The most striking feature of this site is a phenylalanine on a glycine-rich loop, a large greasy ring with almost nothing bulky beside it in the sequence. It belongs to a DUF2267 domain-containing protein from Verrucomicrobiota, and the binder set against it was a nanobody, a single antibody domain that makes most of its contacts through three loops, CDR1 to CDR3. Every structure and every verdict on binding below was computed; none was measured in a laboratory.

Target sequence: MDQFIESLSARLNVAPEAAREAVKILLQFAQKYAAGTDFEKLIAQIPGATELLSEPVKSEGSNPLGGLLGGFLGGQTADAAKAFANLQAAGLSTPQITAFVQAFVEKSREVAGPEVIDGVIAKIPALQAFLKTA

Starting nanobody: DVQLQESGGGSVQAGGSLTLSCTASGLDNIFNVMGWYRQAPGKERELIATIFLKTLTNYKDSVQGRFIITRDNTGDNTKSTVTLQMNRLKPEDTAVYYCNTVDFVRKKQTWGQGTRVTVSS

The two are predicted to dock like this:
Amino acid sequence: MDQFIESLSARLNVAPEAAREAVKILLQFAQKYAAGTDFEKLIAQIPGATELLSEPVKSEGSNPLGGLLGGFLGGQTADAAKAFANLQAAGLSTPQITAFVQAFVEKSREVAGPEVIDGVIAKIPALQAFLKTA
Amino acid sequence: DVQLQESGGGSVQAGGSLTLSCTASGLDNIFNVMGWYRQAPGKERELIATIFLKTLTNYKDSVQGRFIITRDNTGDNTKSTVTLQMNRLKPEDTAVYYCNTVDFVRKKQTWGQGTRVTVSS
């Protein structure tokens, strides 16, 4: 875990504790939508990931969409908006969030292999949409 | 500031099709939801379709399967065109249609001026 977090922290000029929180938020999002064999293979390649998956989010942001769009949005769009808010609360700026998600995917491909990560991404439309847009 | 301009409204016979367009300018990030609301005479404005990023869509049940929202971002994502393809139109679809953005970063909503759609029986 420390090497995984340190790589992302250094690459993106994000404090190590903010990077750890960001990895936790992203792993918990992926767990909710992409649970299965490929997700388990990813977790096996990230030491300490099981601990992160059981930890509560340290700083929760307010849901930017809840008061405006309520329950109209599908669950994954709403969860993506909340994940964004939590990443901001962890201390990442908007450009850092964009770069961090991209770098997280790249680093995950490096440690778990492209086929495993493609399998995880295939189950997460919000991440697919992000990678296609960013 | 974000600016929205709707177009494509008009009159059509029941069963027909129309395409609405909304051009957003002044966007400075990708973390926004664009969507369409409509307001029929004497009714409250209702949200009918949204798109987040380029492909993550949601629809109100009354338009599901008939309306298709799509989005195309240009340049470095500072401009966005959202299209609402409206098929198999019914008289109850008669309304003013408003384009809308919700910005996650600023927690702010922006509205277009509206475009009128009339569906005659």
């Amino acid at each position: 875990m420390d090497q995984f977090i340190e790589s992302l922290s250094a690459r993106l000029n994000v404090a190590p504790e903010a990077a750890r929180e960001a990895v936790k938020i992203l792993l918990q999002f992926a767990q909710k939508y992409a649970a299965g064999t490929d997700f388990e293979k990813l977790i096996a390649q990230i030491p300490g990931a099981t601990e992160l998956l059981s930890e509560p989010v340290k700083s929760e942001g307010s849901n930017p969409l809840g008061g405006l769009l309520g329950g109209f949005l599908g669950g994954q769009t709403a969860d993506a908006a909340k994940a964004f808010a939590n990443l901001q609360a962890a201390g990442l700026s908007t450009p850092q969030i964009t770069a961090f998600v991209q770098a997280f995917v790249e680093k995950s491909r490096e440690v778990a292999g492209p086929e495993v990560i493609d399998g995880v991404i295939a189950k997460i439309p919000a991440l697919q949409a992000f990678l296609k847009t960013a | 500031d974000v600016q929205l301009q709707e177009s494509g409204g008009g009159s059509v016979q029941a069963g027909g099709s129309l395409t609405l367009s909304c051009t957003a300018s002044g966007l400075d990030n990708i973390f926004n939801v664009m969507g369409w609301y409509r307001q029929a005479p004497g009714k409250e404005r209702e949200l009918i379709a949204t798109i987040f990023l380029k492909t993550l869509t949601n629809y109100k049940d009354s338009v599901q399967g008939r309306f298709i929202i799509t989005r195309d971002n240009t340049g470095d994502n500072t401009k966005s065109t959202v299209t609402l393809q409206m098929n198999r139109l019914k008289p109850e679809d008669t309304a003013v249609y408003y384009c809308n953005t919700v910005d996650f970063v600023r927690k702010k909503q922006t509205w277009g001026q509206g475009t009128r759609v009339t569906v005659s029986s």

Residue numbers simply count along each chain, not by an antibody numbering scheme. The phenylalanine is the target's F72. Around it lay a mostly hydrophobic surface: P64, L65, L68 and L69 on one side, a helix carrying T77, A81 and F84 in the middle, and a final helix with A126, A129, F130 and T133 on the other. In the starting model, the nanobody's CDR3 covered the P64 to L69 stretch and F84, CDR1 sat between F84 and F130, and CDR2 reached from F72 and L73 across to the final helix. Each round below tested one or more mutations against the template, the best design so far.

The first round combined I30→V, F31→W and N58→D. In the template, I30 and F31 of CDR1 both lay against the target's F130, with F31 also covering F84 and T94. N58, in CDR2, touched F72 and L73, and its side chain hydrogen-bonded to the backbone of G74. Together the mutations were predicted to diminish binding, so the template stayed. W31 kept its aromatic contacts and reached T98, and D58 found new hydrogen bonds at T77, but V30 only grazed T133 and the whole nanobody settled differently. The shorter V30 may have filled its place less well, though the trio cannot be separated.

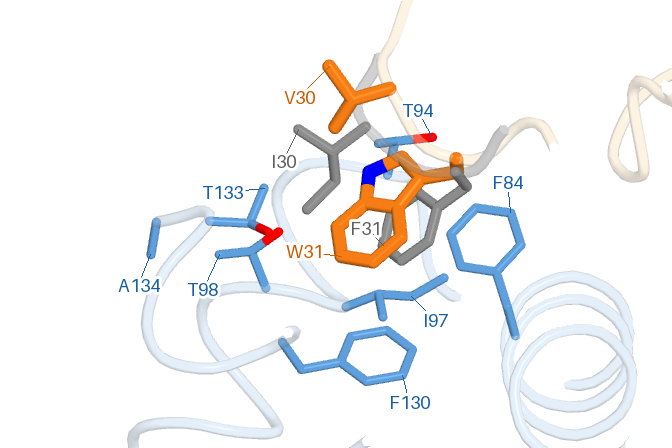
Close-up of I30→V and F31→W, with the old side chains in gray, the new ones in orange and the target's residues, including F84, T94, F130 and T133, in blue. Here and below, any dashes link polar atoms that lie close in one sampled model; the discussion ignores those that don't recur across predictions.

Next came L53→Y. L53, in CDR2, was nestled against A129, F130 and T133 on the target's final helix. The change was predicted to diminish binding greatly, and the template was kept. The model gave no trustworthy placement for the variant, so there were no new contacts to read. A likely reason is size: tyrosine is much bulkier than leucine, and carries a polar hydroxyl into a greasy spot.

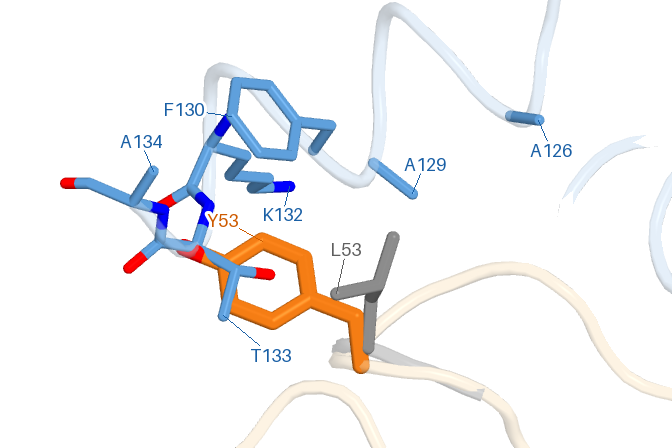
Close-up of L53→Y, the variant laid onto the earlier design's pose, with the target's A129, F130 and T133.

The following round tested K107→R, near the end of CDR3, where K107 rested against the target's P64. This mutation was predicted to boost binding, and R107 entered the template. The arginine stayed on P64 while its side chain hydrogen-bonded to the backbone of S62 and to Q88. Arginine keeps lysine's positive charge but offers more hydrogen-bonding groups, which probably helped it hold both partners.

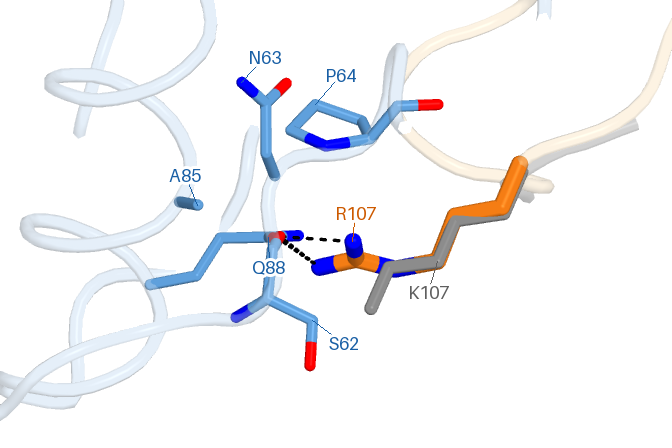
Close-up of K107→R, with the target's S62, P64 and Q88.

Three mutations then went in together: K54→L, L56→M and F104→W. K54 and L56 both belonged to CDR2, K54 touching T133 by side chain and backbone, L56 lying against T77, P125 and A126. F104, in CDR3, sat among P64, L65, A81 and F84. The set was predicted to boost binding, and all three were carried forward. L54 covered K132 as well as T133, M56 kept P125 and A126, and W104 spread onto A80. Larger hydrophobic surface is a plausible reason, but this round could not say which change mattered.

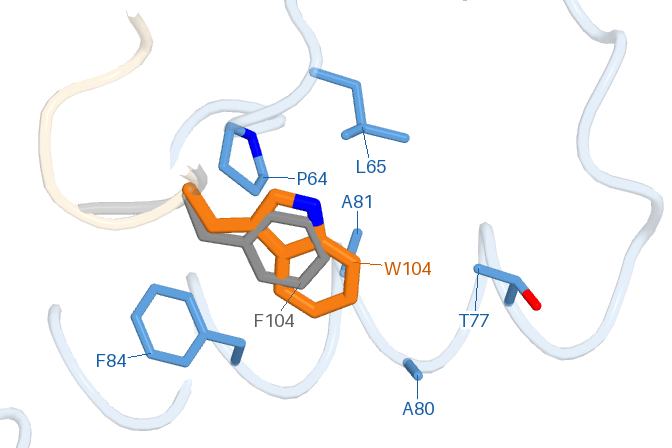
Close-up of F104→W, with the target's P64, L65, A80, A81 and F84.

N29→K was tested alone. N29, in CDR1, sat at the rim of the interface and did no more than brush the target's T94. The mutation was predicted to leave binding about the same, and N29 was retained. K29 found no lasting partner on the target. With so little contact before or after, this position probably had little to lose.

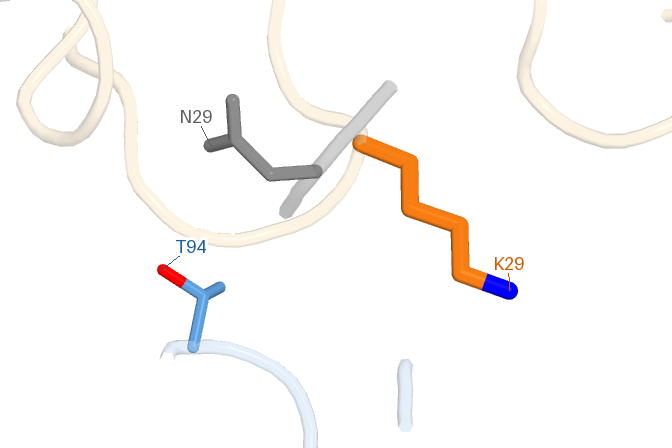
Close-up of N29→K, with the target's T94.

The next pair was L54→I with Y59→G, both in CDR2. L54 lay against K132 and T133, and its backbone hydrogen-bonded to T133; Y59 had only a marginal contact with F72. The pair was predicted to diminish binding greatly, and neither was kept. No reliable arrangement emerged from the model, so the contacts explain nothing here. Glycine does remove a whole side chain and loosens the backbone, but the blame cannot be divided between the two.

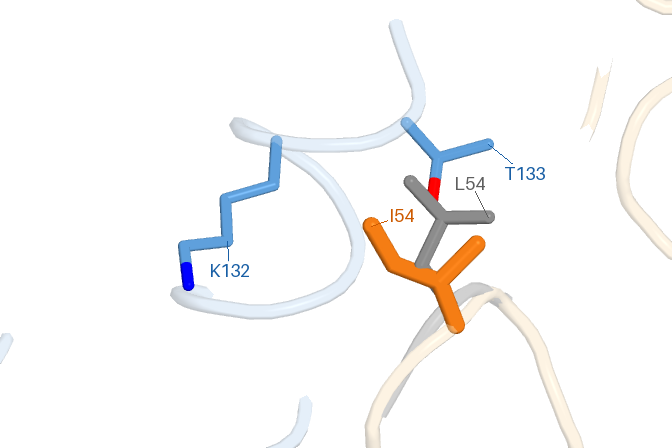
Close-up of L54→I, with the target's K132 and T133.

V105→A shortened a CDR3 side chain that lay against the target's T94. Alone, it was predicted to diminish binding greatly, and V105 stayed in the template. A105 kept only faint contact with T94 and Q88, while W104 drew away from P64 and A80. Alanine offers less hydrophobic surface than valine, but so small a trim does not obviously account for so large a predicted loss.

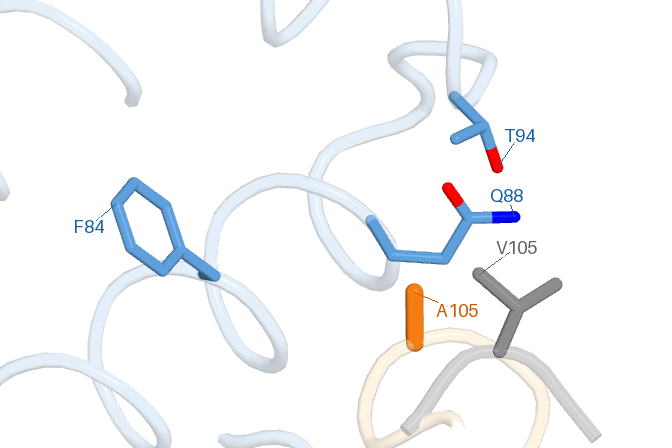
Close-up of V105→A, with the target's F84, Q88 and T94.

The subject of the next round was T50→E, at the start of CDR2, where T50 lay against F72 and L73. It was predicted to leave binding roughly unchanged, so T50 was retained. E50 held on to both residues, and its side chain added hydrogen bonds to the backbone of L73 and G74. Perhaps those bonds merely offset the cost of placing a negative charge beside greasy neighbors.

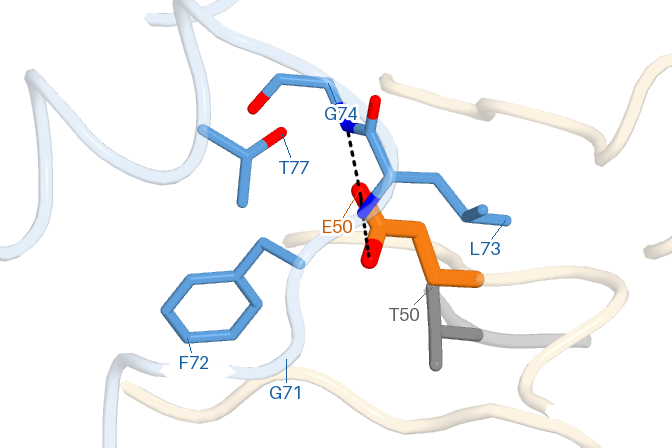
Close-up of T50→E, with the target's F72, L73 and G74.

The same position returned in T50→L, now joined by L54→D. T50 was still against F72 and L73, and L54 against K132 and T133. Together they were predicted to diminish binding greatly, and the template did not change. The variant had no dependable modelled pose. Aspartate could in principle attract the positive K132, yet it gives up leucine's greasy surface; the round does not show which mutation did the harm.

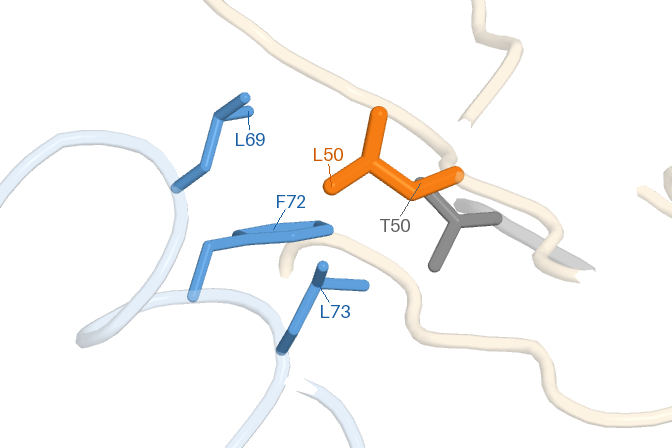
Close-up of T50→L, with the target's L69, F72 and L73.

I30→V came back, this time with V33→L, also in CDR1. I30 covered F130, T133 and A134, while V33 sat against L69 and L73 at the middle of the interface. The pair was predicted to diminish binding greatly and was set aside. V30 again kept only a slight touch on T133, and L33 held L73 but lost L69. The longer leucine may have fitted poorly in the center, although V30 could equally share the fault.

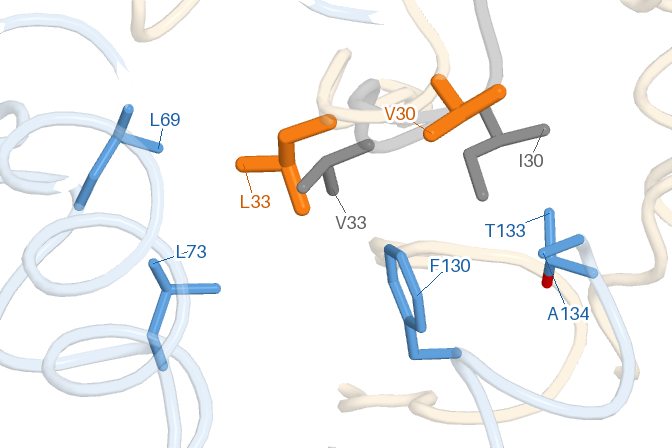
Close-up of I30→V and V33→L, with the target's L69, L73, F130 and T133.

F31→N replaced the CDR1 aromatic that filled the space between F84, T94, I97 and F130. It was predicted to diminish binding greatly, and F31 remained. N31 made a hydrogen bond to T94 but gave up the rest, and nearby I30 and N77 lost contacts with T133 too. A small polar side chain probably could not replace the hydrophobic surface of an aromatic ring.

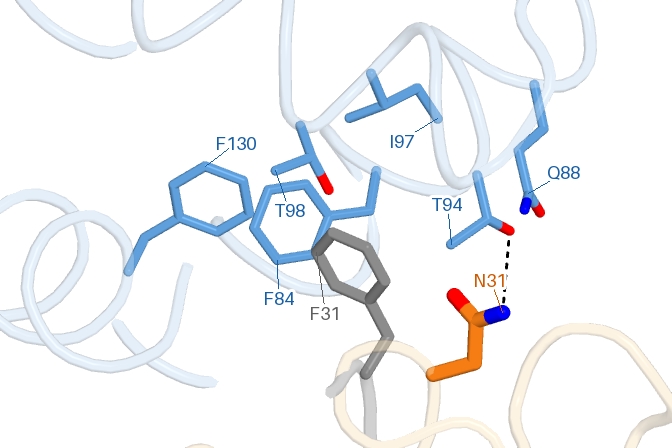
Close-up of F31→N, with the target's F84, T94, I97 and F130.

V33→F then tested a large ring at the central CDR1 position, where V33 lay against L69 and L73. The mutation was predicted to diminish binding, and V33 was kept. F33 retained both leucines and added T77, yet F31 lost I97, T50 lost L73 and W104 lost A80. The likeliest reading is crowding: the ring gained its own contacts while its neighbors gave some up.

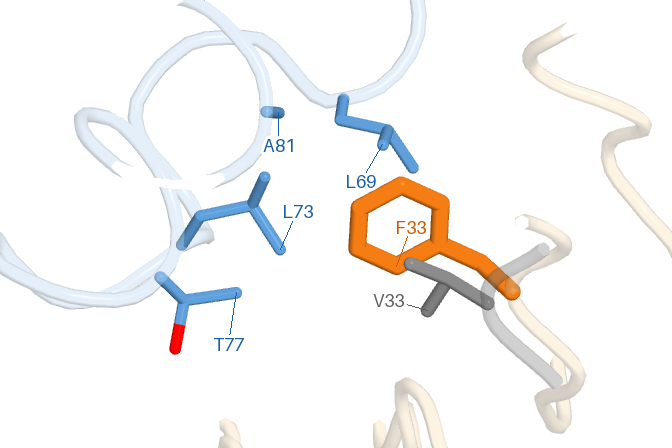
Close-up of V33→F, with the target's L69, L73 and T77.

The next round paired V33→T with V105→A. V33 still rested on L69 and L73, and V105 on T94. The pair was predicted to boost binding, and both T33 and A105 joined the template. T33 made only light contact with L65 and L73, A105 lay against F84, F31 reached T98, and N58 hydrogen-bonded to T77. The same A105 had fared badly beside V33, so its effect seems to depend on its partner. The contacts do not show why, and T33 was never tested alone.

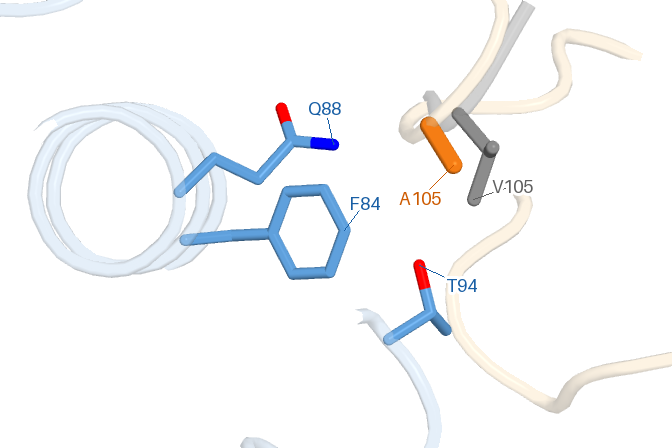
Close-up of V105→A, with the target's F84, Q88 and T94.

T55→Y enlarged a small CDR2 residue that hardly met the target's A129. It was predicted to diminish binding greatly, so T55 stayed. Y55 actually gained contact, lying against A129 and K132, so the contacts do not explain the result. Tyrosine's bulk may have carried a cost that a contact list does not reveal.

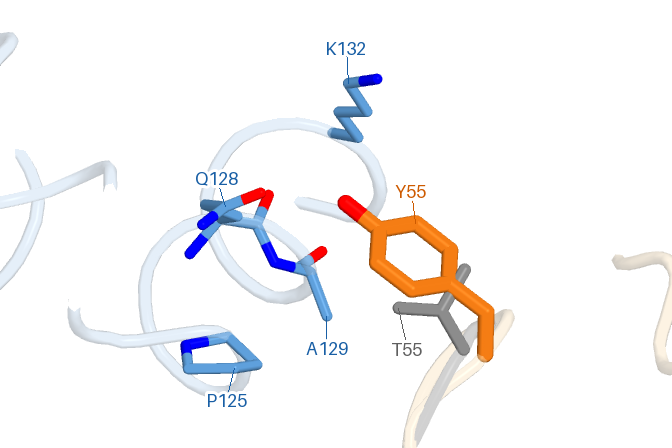
Close-up of T55→Y, with the target's A129 and K132.

W104→F returned the CDR3 tryptophan to the starting residue. W104 lay across P64, L65, A80, A81 and F84. The mutation was predicted to diminish binding, and W104 was kept. F104 held L65, A81 and F84 but let go of P64 and A80, and R107 lost its hydrogen bond to Q88. The smaller ring probably covered too little of the surface.

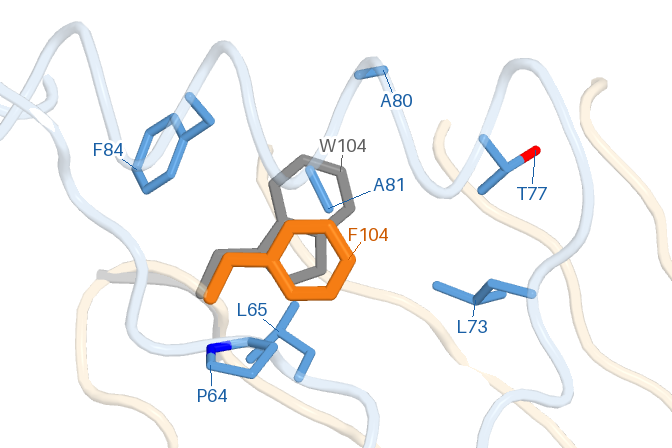
Close-up of W104→F, with the target's P64, L65, A80, A81 and F84.

L53→Y was tried again, now with R107→H. L53 still sat against A129, F130 and T133, while R107 touched P64 and hydrogen-bonded to Q88 and to the backbone of S62. The two were predicted to diminish binding greatly, and the template stood. Once more the model offered no convincing pose. Y53 had already done badly alone, so this round says little about histidine at 107.

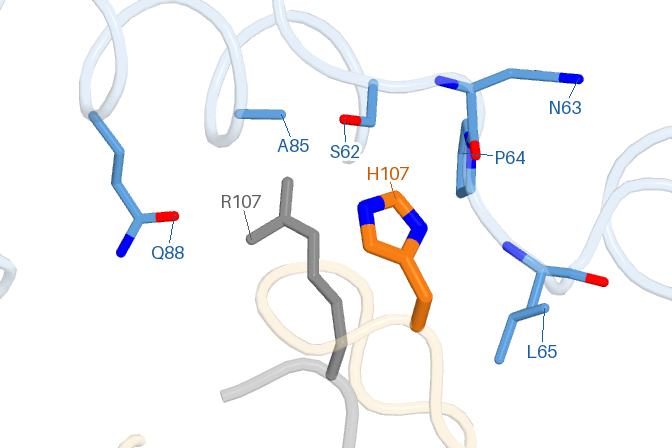
Close-up of R107→H, with the target's S62, P64 and Q88.

The best design therefore carried T33, L54, M56, W104, A105 and R107, and was predicted to bind far better than the starting nanobody.

Final nanobody: DVQLQESGGGSVQAGGSLTLSCTASGLDNIFNTMGWYRQAPGKERELIATIFLLTMTNYKDSVQGRFIITRDNTGDNTKSTVTLQMNRLKPEDTAVYYCNTVDWARRKQTWGQGTRVTVSS

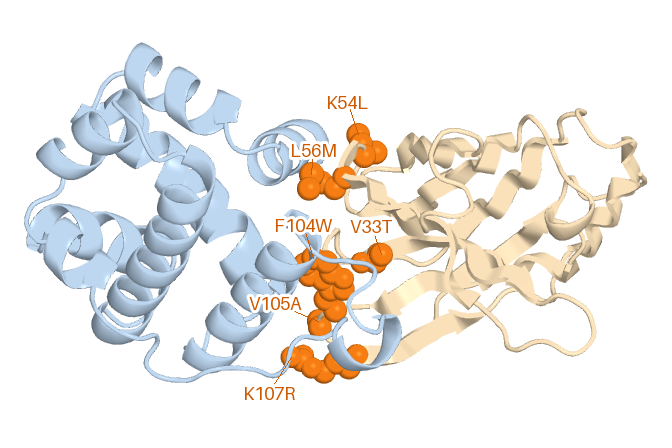
The whole final complex, target in pale blue and nanobody in pale orange, with the side chains that differ from the start shown as orange spheres.

What does this target want from a binder? Above all, the predictions favor hydrophobic side chains of the right size. At 31, an aromatic ring belongs between F84 and F130; asparagine was a poor substitute. At 104, tryptophan was preferred to phenylalanine over P64, L65 and the A80 to F84 helix face. At 53, leucine suited A129, F130 and T133, and tyrosine did not.

Polar chemistry paid off at the edge. R107, beside P64, reached S62 and Q88, and was favored over lysine. Position 50 accepted glutamate without clear gain or loss, and position 29 seemed indifferent to lysine.

Other lessons need more caution. Leucine at 54 and methionine at 56 arrived in a successful group, so neither has proven its own worth. Isoleucine at 30 looks worth keeping, but valine there was tested only in company. At 33, phenylalanine did worse than valine, leucine failed alongside V30, and threonine succeeded only with A105; that pair is best treated as a unit, since A105 beside V33 was predicted to be costly. The main things to avoid are extra bulk at 53, 55 and probably 33, and the loss of the aromatic ring at 31.